The target is the flowering-plant protein RPABC1, a subunit shared by RNA polymerases I, II and III: MASDGDNKRLFRVRRTVLQMLGDRGYSVKDEEIKMKLGNATNGIFVLQKALTGPARTEVAQSKKYHLEVFQEGELLVNITEHHLVPKHELLSDEEKKELLQKYTAHETQLPRIQLTDPVARYYGMKRGQVVKITRQSEVAGEYVTYRYVM

The starting design is a 64-residue minibinder: DDDDEKYKIERASFLFLGDNGVVYVVLEARLEPDGKVKEKEIDKKIKKLLKKAIKIMDKSNEKN

Predicted complex (target, then binder):
């Protein structure tokens, strides 16, 4: 039978999922969802245990859909709420183009963030995107950097 | 000390992220290790759950 600890765990995981989807720009309802999706090319699979290597490979080989997999344990807390994690904002394709033109730069000149980075995973970052990172500094106040997702 | 040999998946959720919103699909699988069930057999069950989720997504897109 489900315990109080298991129910608390499920609540925390669901809260993080809802926060994550909201931060990605999705409108999410807690109730039964019967609306039509439109074009659905992204999916998230949430598992109690980590995938093994072969199953992980099968997910990564999907060409038709962008599939993400999270373990429940990594969703018990929202990592973006940690005080040491700065604000991350994905740039649109238009914003990325404007940034690179403004600085007369190639995307390969930007420092990188790995797809495996927990923040990259939280936002569902895709290879080729650029993320804006805003930090607070006692000396400089607000300070902004950009990273290329790969 | 059992966590280094096998794992089981009791619950899986799949969320379709569409242009019009999010649809939840809950896929529950209870993967109890038979005392002789190997990691490879557990992996097959996980793959089956993933393929089922993909088929649901395919069907959802065809209705649109």

The binder's first strand pairs with the target's strand around Ile44 and Val46. Its second strand and a loop lie near the target's Leu37, and its helix runs past the target's Thr52, Phe45 and Tyr65. All structures and binding effects described here are predictions rather than measurements. Each mutation is in the binder, and each mutant is compared with the parent, the best design so far.

Q: True or false: mutating asparagine 20 to aspartate and serine 60 to asparagine changes predicted binding very little.

A: False; predicted binding improves. Loop residue 20 gives up its contact with the target's Leu37, while Asn60 in the helix rests against Leu37 and hydrogen-bonds to the target backbone there and at Gly38. The longer amide plausibly reaches groups that serine cannot, but the binder also shifts, so neither mutation earns sole credit. This mutant becomes the parent.

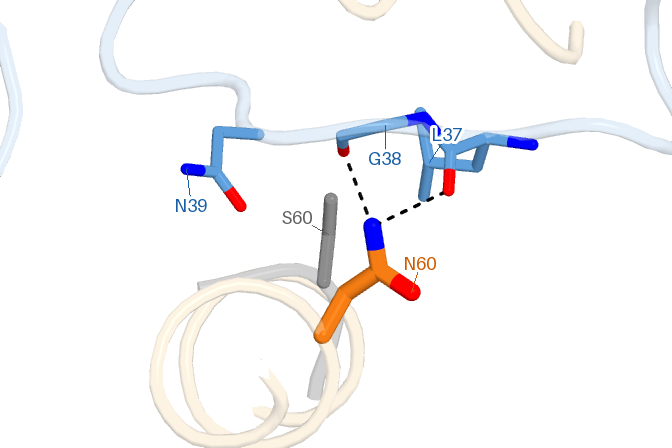
Serine 60 to asparagine near the target's Leu37, Gly38 and Asn39, with the old binder overlaid on the new pose (old side chain gray, new orange, target blue). Here and below, any dashes link polar atoms that lie close in one sampled model; the discussion ignores those that don't recur across predictions.

Q: Which direction does predicted affinity move with tyrosine 7 to methionine, glutamate 28 to tryptophan and isoleucine 56 to serine?

A: Sharply downward, and the complex cannot be modelled reliably. In the parent, Tyr7 and Ile56 have no lasting target contact, whereas Glu28 on the second strand forms a salt bridge with the target's Arg14. Trading that charge for a bulky ring may hurt, though the other mutations could also contribute.

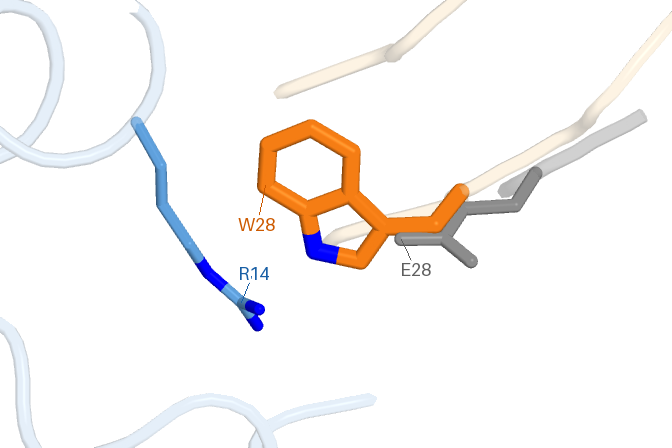
Glutamate 28 to tryptophan, with the target's Arg14.

Q: Could you tell me whether valine 25 to leucine tends to improve or spoil predicted binding?

A: It seems to do neither. This second-strand residue merely exchanges a glancing contact with the target's Met35 for one with Ile33, which suggests a peripheral position. The parent stays.

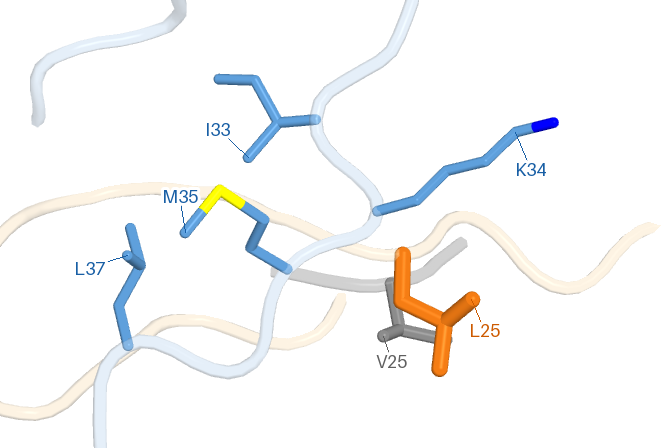
Valine 25 to leucine near the target's Ile33, Lys34, Met35 and Leu37.

Q: Is predicted binding worse or better with phenylalanine 14 to tyrosine?

A: Worse, and the mutant's placement is uncertain. Phe14 on the first strand nestles against the target's Gly43, Ile44, Phe45 and Leu67. Such a nonpolar patch probably accommodates an added hydroxyl poorly.

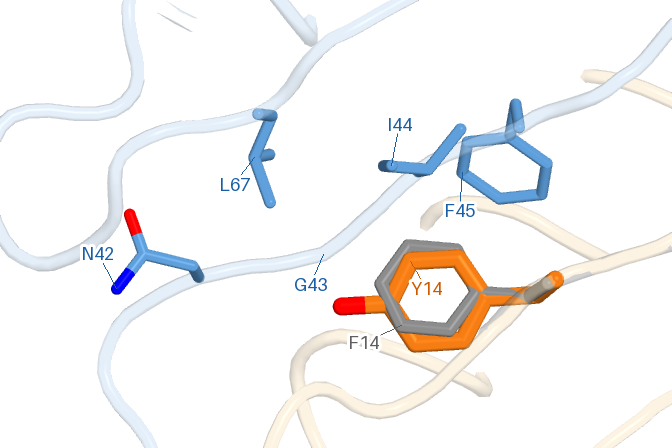
Phenylalanine 14 to tyrosine beside the target's Gly43, Ile44, Phe45 and Leu67.

Q: True or false: phenylalanine 16 to methionine changes predicted binding very little.

A: False; predicted binding improves. This first-strand side chain moves from the target's Leu37 to Ala40, and the binder's helix gains contacts with the target's Phe45 and Asn42. A flexible, unbranched chain may let the surfaces settle together better than a rigid ring does. Met16 is carried forward.

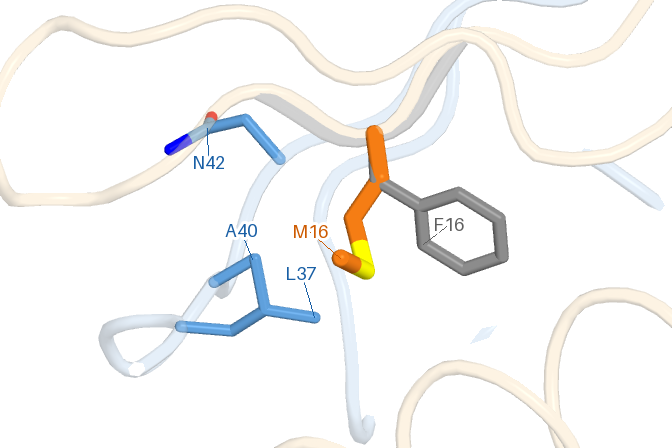
Phenylalanine 16 to methionine near the target's Leu37, Ala40 and Asn42.

Q: Which way does predicted affinity move with arginine 11 to glutamine, leucine 17 to phenylalanine and aspartate 58 to arginine?

A: Far downward, with no dependable model of the complex. In the parent's first strand, Arg11 forms salt bridges with the target's Asp6 and Glu72, and Leu17 fits against its Tyr26, Asn42 and Ile44. In the helix, Asp58 pairs with the target's Lys64 and hydrogen-bonds to Tyr65. Charge loss, crowding or charge reversal could each be responsible.

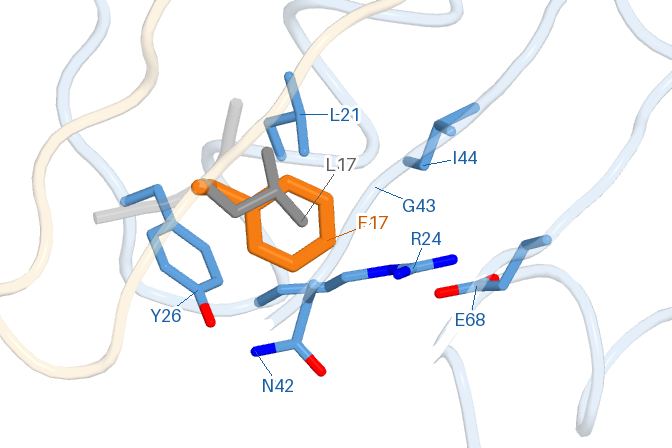
Leucine 17 to phenylalanine among the target's Leu21, Tyr26, Asn42 and Ile44.

Q: Would you let me know whether leucine 15 to valine tends to improve or spoil predicted binding?

A: It tends to spoil it. This first-strand residue keeps its backbone hydrogen bond to the target's Ile44, and the binder's Glu28 even gains a salt bridge to the target's Arg14. The contacts do not explain the decline.

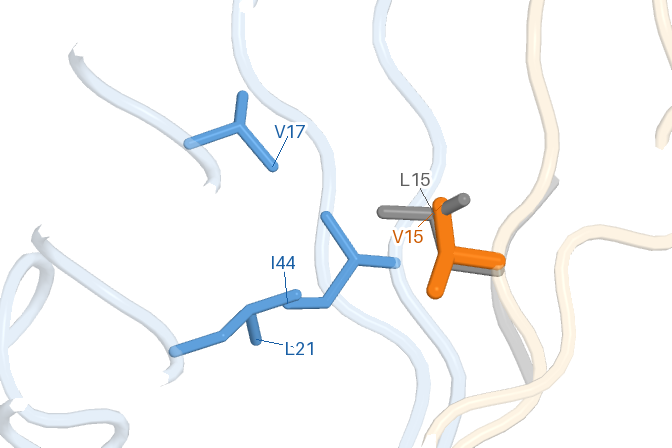
Leucine 15 to valine near the target's Val17, Leu21 and Ile44.

Q: Is modelled binding worse or better with leucine 17 to valine and isoleucine 54 to threonine?

A: Worse. Val17 still meets the target's Tyr26 and Asn42 but no longer reaches Ile44, and the binder's Asp19 loses its hydrogen bonds to the target's Thr41. In the helix, Thr54 still touches the target's Tyr65, with a more polar side chain. Either mutation may weaken the nonpolar fit.

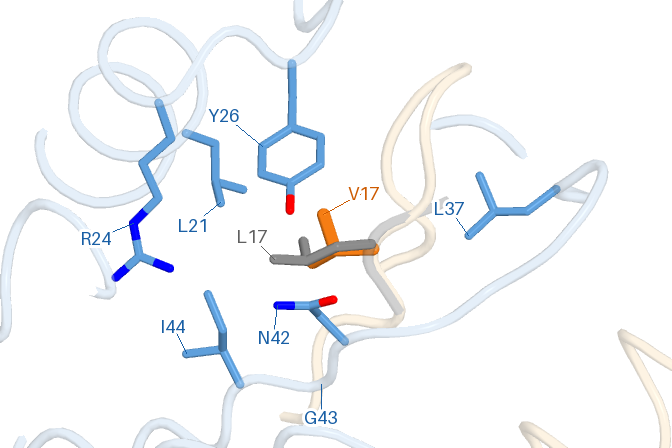
Leucine 17 to valine beside the target's Tyr26, Asn42 and Ile44.

Q: True or false: serine 13 to leucine together with tyrosine 24 to glutamate changes predicted binding very little.

A: False; predicted binding improves. Leu13 keeps the first strand's backbone bond to the target's Val46 and adds side-chain contact with it. On the second strand, residue 24 leaves the target's Lys34 and Leu37 for a salt bridge with Lys29. Both the nonpolar cover and the charge pairing could help, and both mutations enter the parent.

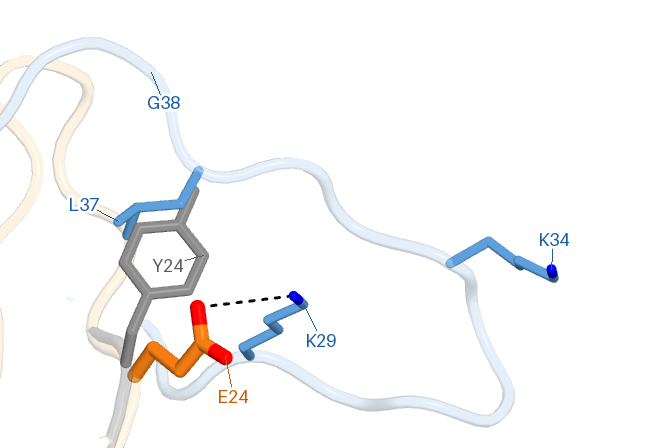
Tyrosine 24 to glutamate near the target's Lys29, Lys34 and Leu37.

Q: Which direction does computed affinity move with phenylalanine 14 to valine and methionine 16 to isoleucine?

A: Downward. Val14 retains the target's Phe45 but loses Gly43, Ile44 and Leu67. Ile16 touches only the target's Leu37, whereas Met16 in the current parent spans Leu37 and Ala40. These shorter, branched side chains appear to leave the surface underfilled, though their effects cannot be separated.

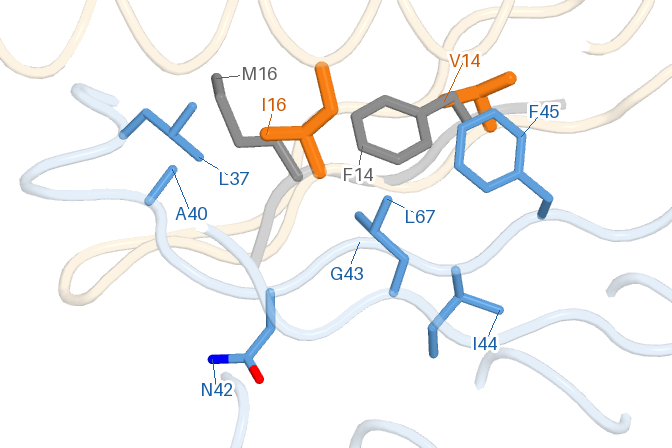
Phenylalanine 14 to valine and methionine 16 to isoleucine, with the target's Leu37, Ala40, Phe45 and Leu67.

Q: Could you tell me whether glutamate 10 to alanine with alanine 12 to lysine tends to improve or spoil predicted binding?

A: It tends to spoil it badly. On the first strand, residue 10 loses its salt bridge with the target's Lys49, and Lys12 lies against the target's Leu47, which alanine only skims. The binder's Arg11 also loses its salt bridge to the target's Asp6. A long, charged chain beside a nonpolar residue may be costly, but this mutant does not isolate the cause.

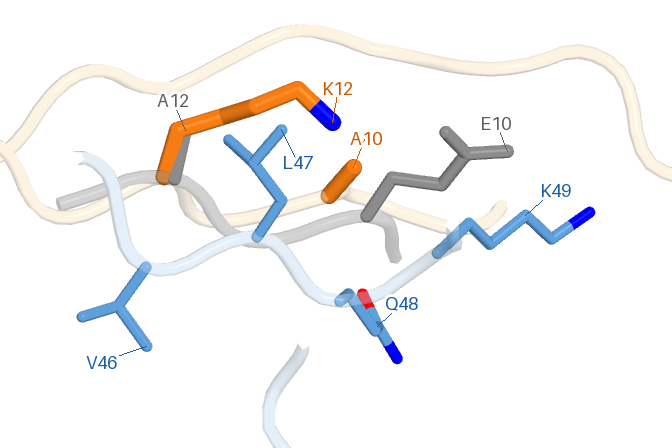
Glutamate 10 to alanine and alanine 12 to lysine along the target's Val46 to Lys49.

Q: Is predicted binding worse or better with leucine 49 to glutamate, leucine 50 to glutamine and asparagine 64 to serine?

A: Worse. In the helix, Glu49 largely withdraws from the target's Phe45, while Gln50 gains contact with Phe45, Val59 and Leu67 and a hydrogen bond to Val59's backbone. At the binder's tail, Ser64 loses the hydrogen bond to the target's Gly38. Polar groups on a greasy surface may cost more than their new contacts repay.

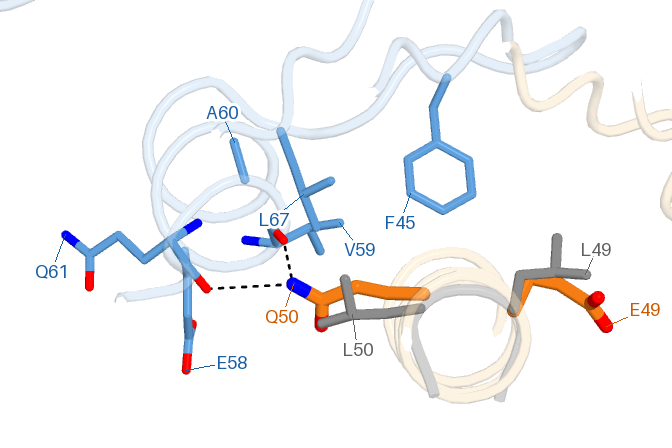
Leucine 49 to glutamate and leucine 50 to glutamine near the target's Phe45, Val59 and Leu67.

Q: True or false: glutamate 10 to leucine changes predicted binding very little.

A: False; predicted binding improves. Leu10 gives up the salt bridge and only brushes the target's Gln48 and Lys49, but along the same strand the binder's Ala12, Leu13 and Leu15 gain the target's Phe45, Arg14 and Val17, respectively. The strand may seat better. The bridge thus looks dispensable, pointing to Lys12, or alanine's small size, in the earlier double mutant. Leu10 joins the parent.

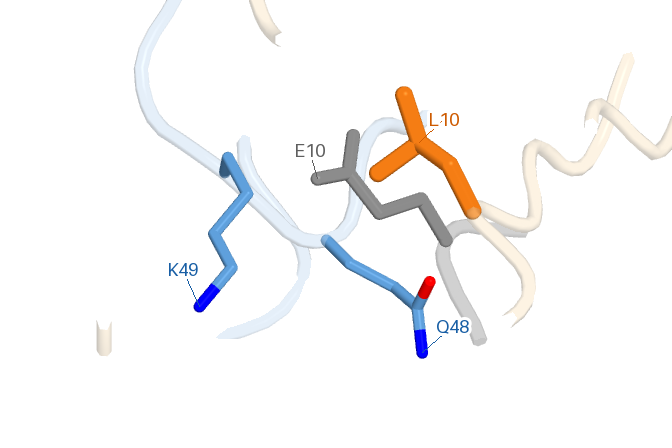
Glutamate 10 to leucine beside the target's Gln48 and Lys49.

Q: Which way does predicted affinity move with aspartate 43 to glutamate, lysine 47 to leucine and alanine 53 to glycine?

A: Upward. All lie in the helix. Glu43 keeps the hydrogen bond to the target's Thr52 and extends to Pro54, Leu47 adds the target's Glu58 to its contact with Ala55, and Gly53 mostly lets go of the target's Phe45. Broader coverage of the target's helix may explain the gain, though no single mutation is isolated. All three are kept.

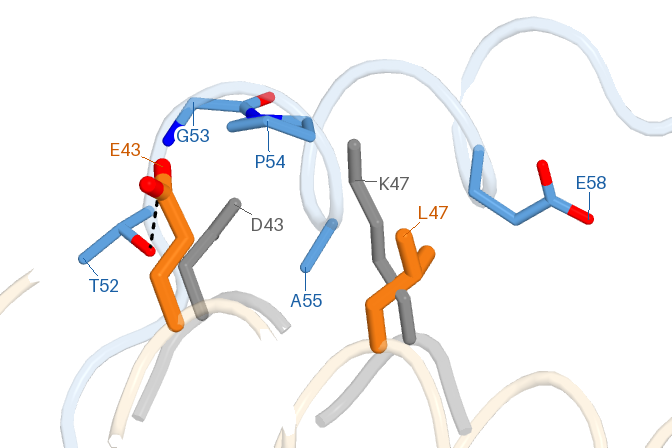
Aspartate 43 to glutamate and lysine 47 to leucine, with the target's Thr52, Pro54, Ala55 and Glu58.

Q: Would you let me know whether aspartate 58 to tryptophan tends to improve or spoil predicted binding?

A: It tends to spoil it severely, leaving the binder's position in doubt. Tryptophan cannot reproduce Asp58's salt bridge to the target's Lys64 and is unlikely to preserve its hydrogen bonds to Tyr65. Together with the earlier mutant containing Arg58, this suggests a site suited to a small acid.

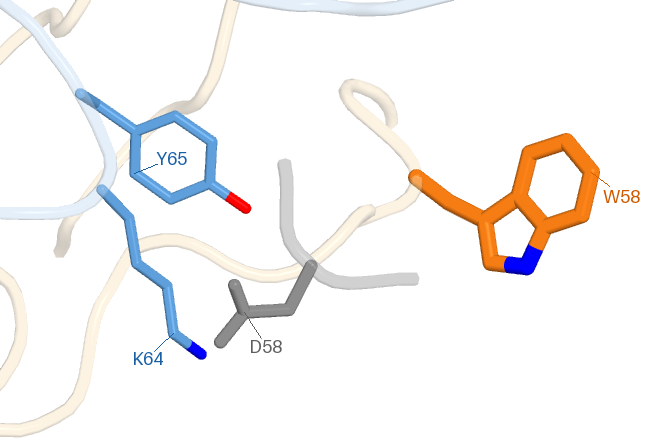
Aspartate 58 to tryptophan, overlaid on the parent's pose, with the target's Lys64 and Tyr65.

Q: Is predicted binding worse or better with glutamate 24 to arginine?

A: Much worse, and no trustworthy complex emerges. In the current parent, Glu24's salt bridge is with the target's Arg14. Arginine would replace that attraction with repulsion, which may be why it fares poorly where even neutral tyrosine is tolerated.

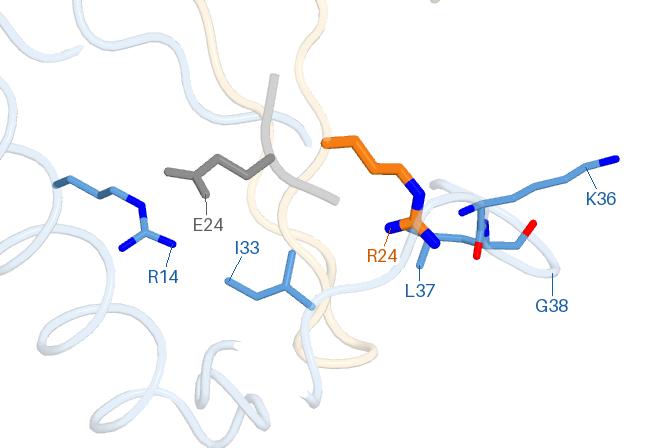
Glutamate 24 to arginine, overlaid on the parent's pose, near the target's Arg14, Ile33 and Lys36.

The best design overall is the parent that last gained Glu43, Leu47 and Gly53, and it also carries Leu10, Leu13, Met16, Asp20, Glu24 and Asn60. Its interface is modelled with confidence, and it is predicted to bind far better than the starting design. Its sequence is: DDDDEKYKILRALFLMLGDDGVVEVVLEARLEPDGKVKEKEIEKKILKLLKKGIKIMDKNNEKN

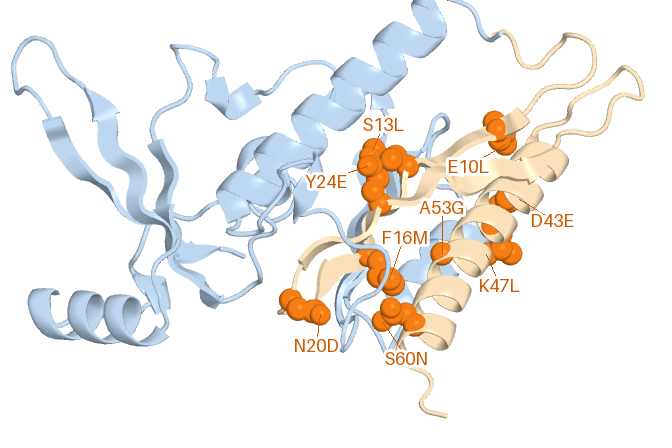
The final complex, with the target pale blue, the binder pale orange and side chains that differ from the start as orange spheres.

The predictions favor a binder strand that pairs with the target's backbone from Asn42 to Val46 and presents well-fitted nonpolar side chains: phenylalanine at 14, leucine at 15 and methionine at 16. Leucine is also favored at 10, despite little direct contact, and, on evidence from combined mutations, at 13 and 17. The binder's helix appears best with nonpolar residues at 47, 50 and 54, facing the target's Ala55, Phe45 and Tyr65, and with hydrogen-bonding residues at 43 and 60.

Around this core, the predictions favor Asp58 opposite the target's Lys64, Glu24 opposite its Arg14 and, less certainly, Arg11 opposite its Asp6 and Glu72. They disfavor bulk at 58, positive charge at 24, a hydroxyl on the ring at 14 and valine at 15. More tentatively, they also disfavor valine at 14 or 17, lysine at 12 and polar residues on the helix's nonpolar face.